Reading the interface of a minibinder for an aldehyde-activating protein

The starting design is a 92-residue helical minibinder that sits with its second helix against the strands and loops of an aldehyde-activating protein from Gammaproteobacteria. All structures and outcomes here come from computation, not from an assay.

Target: MMKGECVCGEVKFTITGDTSQIIVCHCSTCRKATGAGGVPIIIASNQIFHWDSGVDSIRSWDAPVGEWTTNFCTVCGSPLPRANDADSMAIPAGLITLGGDDLKVEHHIYSSDKPAWEEFGDAGMVHPQAFGSGCSER

Starting design: GRRVERLKKMLKKYTEKGNAIIKKMPKGKAQNDMIVLTNAMNSLYIEAKEEGEFDEKRLKSILRIVARLASAIKEAKELYKDYKKDAKKFLQ

The binder's helix 2 runs from Lys29, near the target's Ser60, past Val36, on the target's Trp51, to Ser43. Helix 3 lies beside the target's Val55 and Asp56. Each round makes substitutions in the binder and is compared with the template, the best design so far.

Round 1 makes K29G, N32D and N39E. Lys29 hydrogen-bonds to the target's Ser60 and Thr69, Asn32 to its Asn71 and Ala83 backbone, and Asn39 to its Asn46. Could this weaken the interaction?

Prediction: Yes, it likely weakens it greatly. No reliable complex emerges. Glycine removes a side chain, and neither acid can donate hydrogen bonds as asparagine does, so any of the three may contribute.

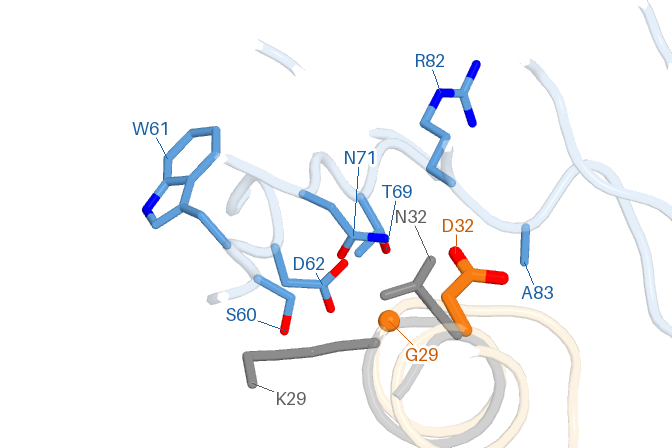
K29G and N32D overlaid on the template's pose near the target's Ser60, Thr69 and Asn71, with old side chains gray, new ones orange and target residues blue. In every panel, a dashed line is a polar contact in that particular model; a bond that most other predictions lack is treated as absent in the text.

Round 2 makes Q31H, A40G and I65L. Gln31 rests on the target's Ala86, while Ala40 and Ile65 both touch its Val55. What's the verdict?

Prediction: Unfavourable, with much weaker binding expected. The binder's placement becomes uncertain. Removing alanine's methyl group and reshaping isoleucine may loosen the fit around the target's Val55, and glycine tends to destabilize helices.

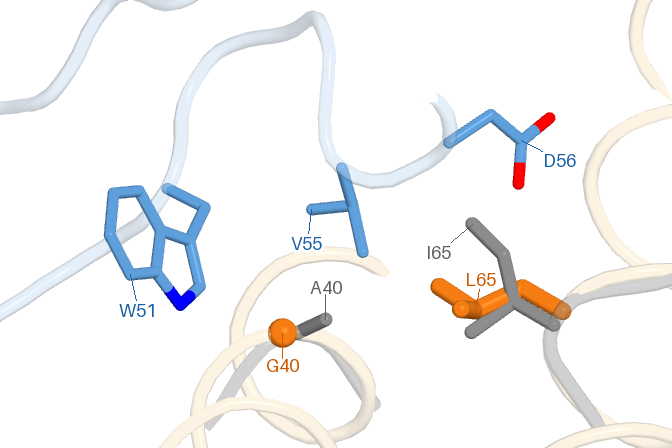
I65L and A40G overlaid on the template's pose by the target's Trp51, Val55 and Asp56.

Round 3 makes Q31K and R68E. Gln31 touches the target's Ala86, and Arg68 forms a salt bridge with its Asp56. Is this variant worth synthesizing for tighter binding?

Prediction: No, it probably binds far worse. No dependable pose is found. Glutamate would face a like charge on the target's Asp56, a plausible cause, although Q31K could also matter.

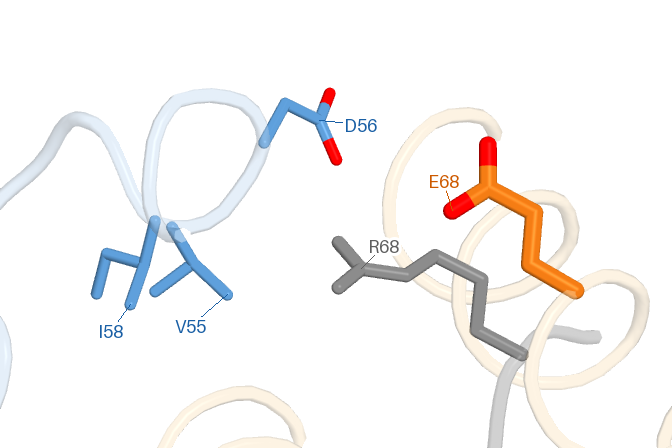
R68E overlaid on the template's pose near the target's Val55, Asp56 and Ile58.

Round 4 makes V36T, A40L and R68K. Val36 lies against the target's Trp51 and Ile58, Ala40 meets its Val55, and Arg68 pairs with its Asp56. Does binding get worse or better?

Prediction: Much worse, most likely. The model cannot dock this variant with confidence. Threonine brings a hydroxyl into a nonpolar patch, leucine may crowd it, and lysine keeps the charge but lacks arginine's reach.

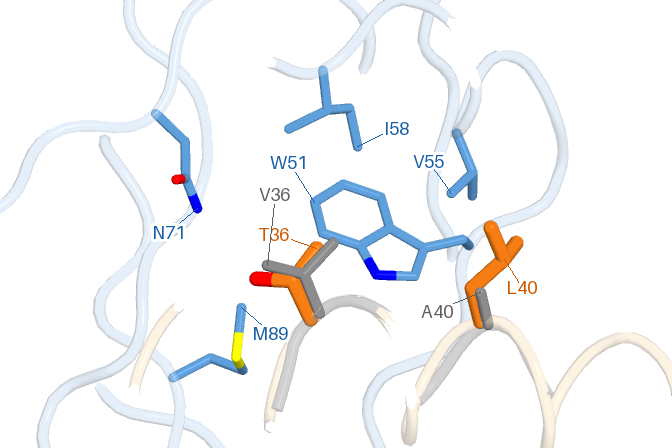
V36T and A40L overlaid on the template's pose beside the target's Trp51, Val55 and Ile58.

Round 5 makes S71D in helix 3 and F90K in helix 4. Neither original residue has a lasting contact with the target. Is binding better, or not?

Prediction: Better, yes, in the model, and this becomes the template. The new residues also stay clear of the target, while Ile35 loses touch with the target's Ala83 and Asn39 loses its hydrogen bond to the target's Asn46. The contacts do not explain the gain.

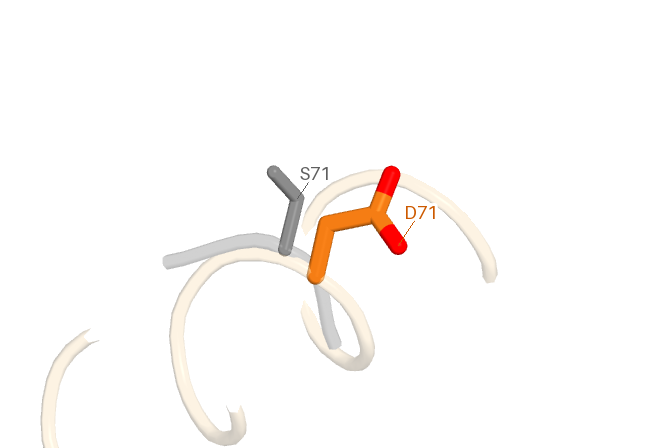
S71D, with no target residue close enough to be drawn.

Round 6 makes Q31S and R68H, replacing the glutamine on the target's Ala86 and the arginine paired with its Asp56. Could this weaken the interaction?

Prediction: Yes, it likely weakens it sharply. No trustworthy arrangement results. Histidine is shorter than arginine and mostly uncharged, so it probably cannot keep the salt bridge, and serine offers less packing surface than glutamine.

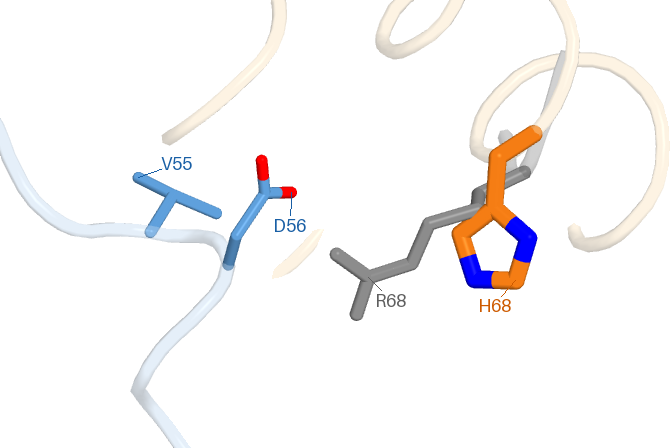
R68H overlaid on the template's pose near the target's Val55 and Asp56.

Round 7 makes I35V, N42R and A72K. Ile35 touches the target's Ala86, Asn42 only grazes its His50, and Ala72 has no regular partner. What's the verdict?

Prediction: Favourable: computed binding improves, and all three substitutions join the template. Val35 rests on the target's Ala83. Arg42 hydrogen-bonds to the target's His50 and the backbone of its Asn46 and Phe49, and lies against its Gln47. Lys72 stays off the interface, while Asn39 regains its hydrogen bond. Arginine's long reach and hydrogen-bond donors plausibly help, though its effect is not isolated.

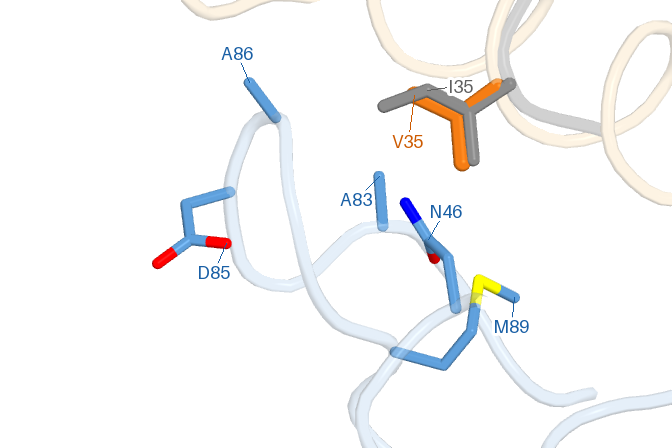
I35V among the target's Ala83, Asp85, Ala86 and Met89.

Round 8 makes K24F, F54L and K81P, in helix 1 and two loops. None of the old residues consistently touches the target. Is this variant worth synthesizing for tighter binding?

Prediction: Probably not; modelled binding looks about the same, so the template stays. The replacements find no steady partners either, which may be why such different chemistry is tolerated.

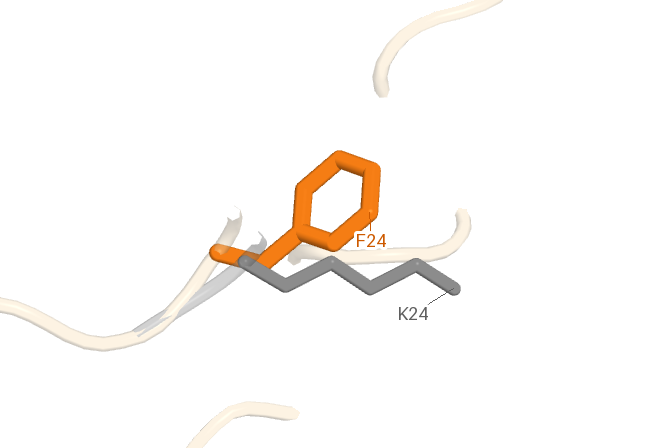
K24F, with no target residue near enough to show.

Round 9 makes K27R, V36A and R64L. Lys27 hydrogen-bonds to the backbone of the target's Asn84, Val36 sits on its Trp51, and Arg64 brushes its Asp56. Does binding get worse or better?

Prediction: Far worse, most likely. The pose is too uncertain to read. Alanine may leave a gap against the tryptophan, and leucine removes a positive charge near the aspartate.

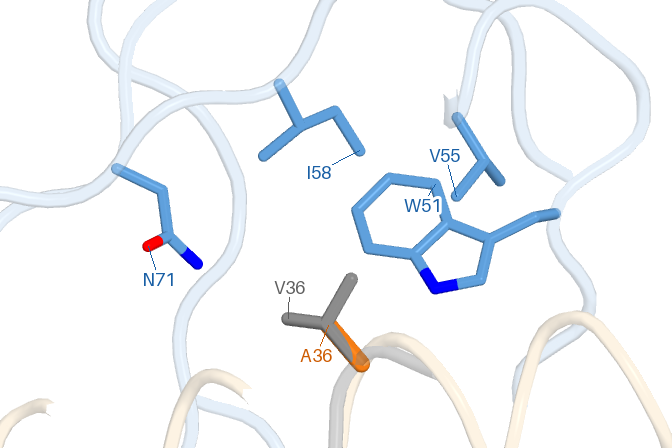
V36A overlaid on the template's pose by the target's Trp51, Val55 and Ile58.

Round 10 makes K29M and D33E. Both original side chains hydrogen-bond to the target's Ser60, and Lys29 also lies against its Asp62. Is binding better, or not?

Prediction: No, it is expected to be worse. Met29 spreads over the target's Ser60, Trp61, Asp62 and Thr69, and Glu33 still touches that serine, but neither hydrogen-bonds to it. Asn32 now does, yet this and the added packing apparently fail to replace the original polar contacts.

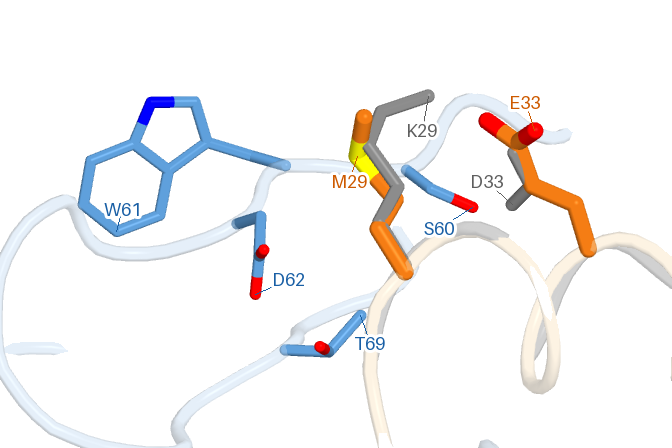
K29M and D33E beside the target's Ser60, Trp61, Asp62 and Thr69.

Round 11 makes K29Q, R42E and R68I. Lys29 engages the target's Ser60 and Asp62, Arg42 the backbone of its Asn46 and Phe49, and Arg68 its Asp56. Could this weaken the interaction?

Prediction: Yes, it likely weakens it severely. No convincing complex forms in the model. Each substitution removes a positive charge, and glutamate cannot donate hydrogen bonds to backbone carbonyls, so several losses may add up.

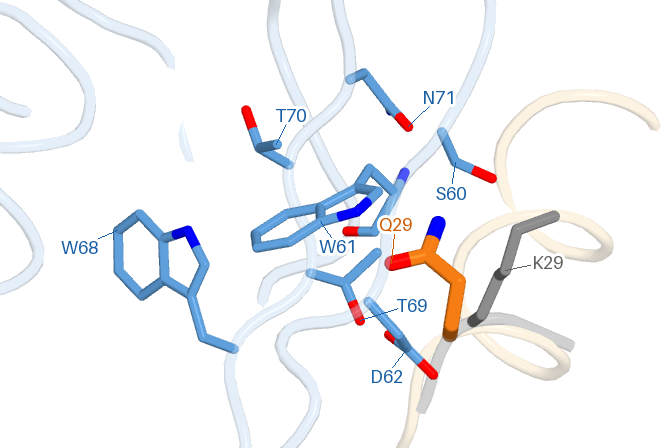
K29Q overlaid on the template's pose near the target's Ser60, Asp62 and Thr69.

Round 12 makes A40M and S43N. Ala40 touches the target's Val55, while Ser43 rests on its His50 and hydrogen-bonds to its Trp51 backbone. What's the verdict?

Prediction: Unfavourable, with far weaker computed binding. Met40 adds packing on the target's Trp51 and Asn43 adds a hydrogen bond to its His50, while Gln31 leaves the target's Ala86. These contacts hardly explain so large a drop; perhaps the bigger side chains disturb how the helix sits.

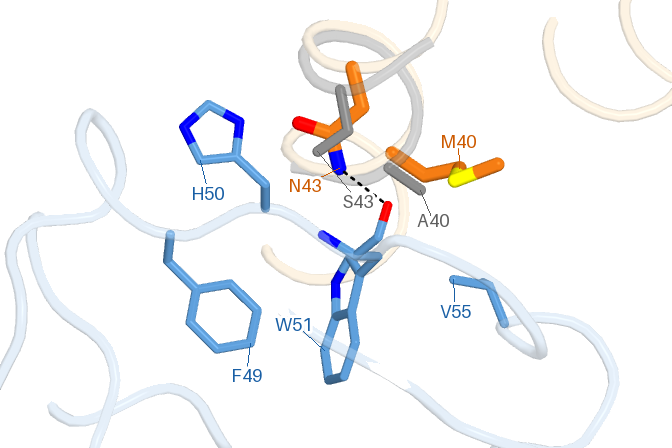
S43N and A40M against the target's His50, Trp51 and Val55.

Round 13 makes D33L, N39K and I46V. Asp33 hydrogen-bonds to the target's Ser60 and Asn39 to its Asn46, while the binder's Ile46 skims the target's His50. Is this variant worth synthesizing for tighter binding?

Prediction: No, it probably binds much worse. Its position on the target is unresolved. Leucine's side chain cannot hydrogen-bond, and lysine may fit poorly where a compact, neutral amide sat.

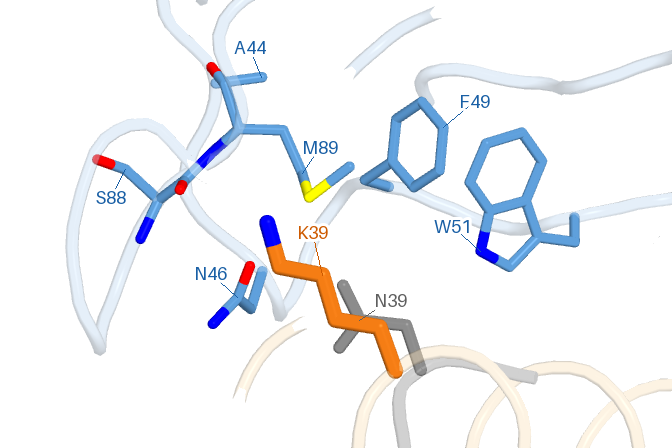
N39K overlaid on the template's pose near the target's Asn46, Phe49, Trp51 and Met89.

Round 14 makes G28I, N39I and S43N. Gly28 lies just within reach of the target's Asp62 and Thr69, Asn39 hydrogen-bonds to its Asn46, and Ser43 to its Trp51 backbone. Does binding get worse or better?

Prediction: Worse, most likely. Ile28 meets the target's Glu67, Ile39 nestles against its Asn46, Phe49, Trp51 and Met89, and Asn43 again bonds to its His50. However, the hydrogen bond at position 39 is gone, Lys27 releases the target's Asn84, Lys29 shifts from the target's Ser60 to its Ala63 backbone, and Asp33 nears the target's like-charged Asp62. That polar disruption may outweigh the extra packing.

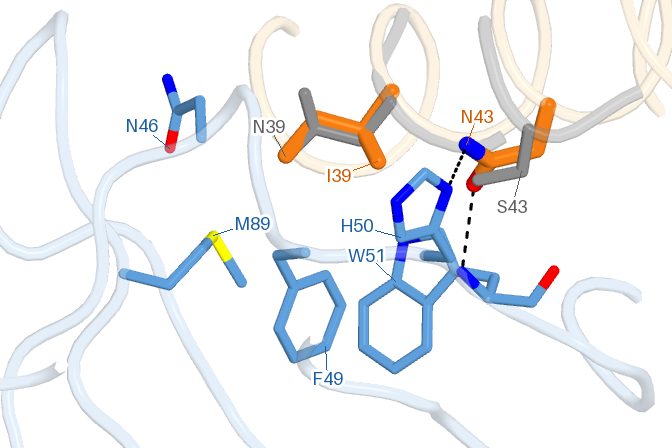
N39I and S43N among the target's Asn46, Phe49, His50, Trp51 and Met89.

Round 15 makes K29R and R68H. Lys29 hydrogen-bonds to the target's Ser60 and, through its own backbone, to the target's Asp62 and Thr69. Arg68 pairs with the target's Asp56. Is binding better, or not?

Prediction: No, it is modelled as far worse. Arg29 still touches the target's Ser60 and Asp62 but without those hydrogen bonds, and His68 holds no steady contact. Gln31 and Ser43 lose packing too. Weakened anchors on both helices are a likely reason.

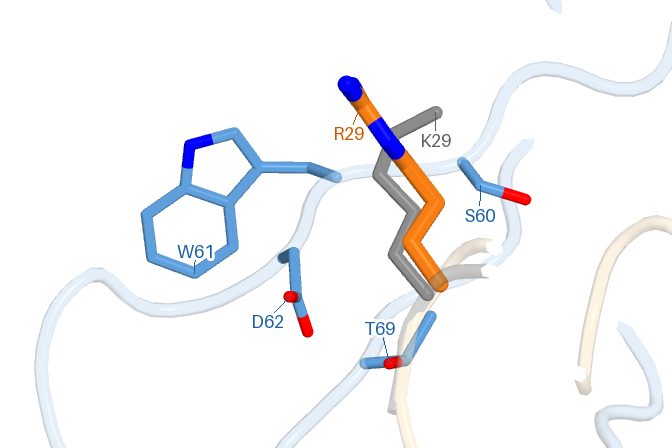
K29R next to the target's Ser60, Asp62 and Thr69.

Round 16 makes L44F, R58K and K60E. The binder's Leu44 and Lys60 have no steady target partners, and its Arg58 only brushes the target's Asp52. Could this weaken the interaction?

Prediction: Unlikely; it should strengthen it, and the variant becomes the template. The new side chains are no more engaged than the old. Elsewhere, the binder's Ser61 gains a hydrogen bond to the target's Asp56, Ile65 packs against the target's Val55 and Lys27 against its Asp85, while Ser43 loses its packing on the target's His50. Helix 3 may be settling into a better position, an indirect effect.

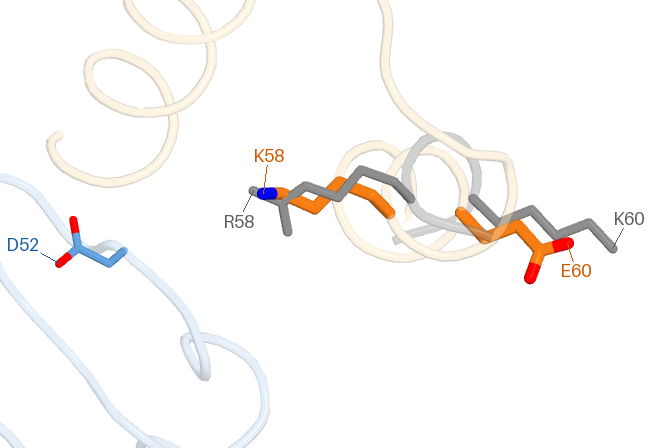
R58K and K60E with the target's Asp52.

The best design overall is the round 16 variant, carrying I35V, N42R, L44F, R58K, K60E, S71D, A72K and F90K. Its modelled interface is confident, and it is predicted to bind far better than the start.

Final design: GRRVERLKKMLKKYTEKGNAIIKKMPKGKAQNDMVVLTNAMRSFYIEAKEEGEFDEKKLESILRIVARLADKIKEAKELYKDYKKDAKKKLQ

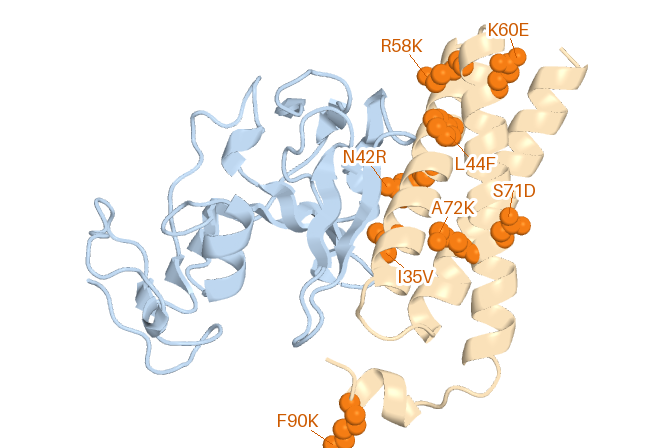
The final complex, with the target pale blue, the binder pale orange and side chains that differ from the start as orange spheres.

The predictions favour a compact nonpolar centre with polar contacts around it, though substitutions always came in groups, so each position's role is inferred. At the centre, the binder's Val36 fits the target's Trp51 and Ile58, Ala40 and Ile65 cover its Val55, and Val35 meets its Ala83. At one end of helix 2, Lys29 and Asp33 hydrogen-bond to the target's Ser60, and Asn32 to its Asn71 and Ala83. At the other, the favoured residues are a neutral amide at 39 for the target's Asn46, arginine at 42 for nearby backbone, and a small serine at 43. The target's Asp56 is best served by Arg68, supported by Arg64 and Ser61.

The same predictions argue against replacing Lys29 or Arg68, even with another positive residue, against shrinking Val36 or making it polar, against resizing Ala40, and against trading hydrogen bonds for bulk. Every predicted gain leaves these residues in place and changes positions at the rim of the interface or away from it.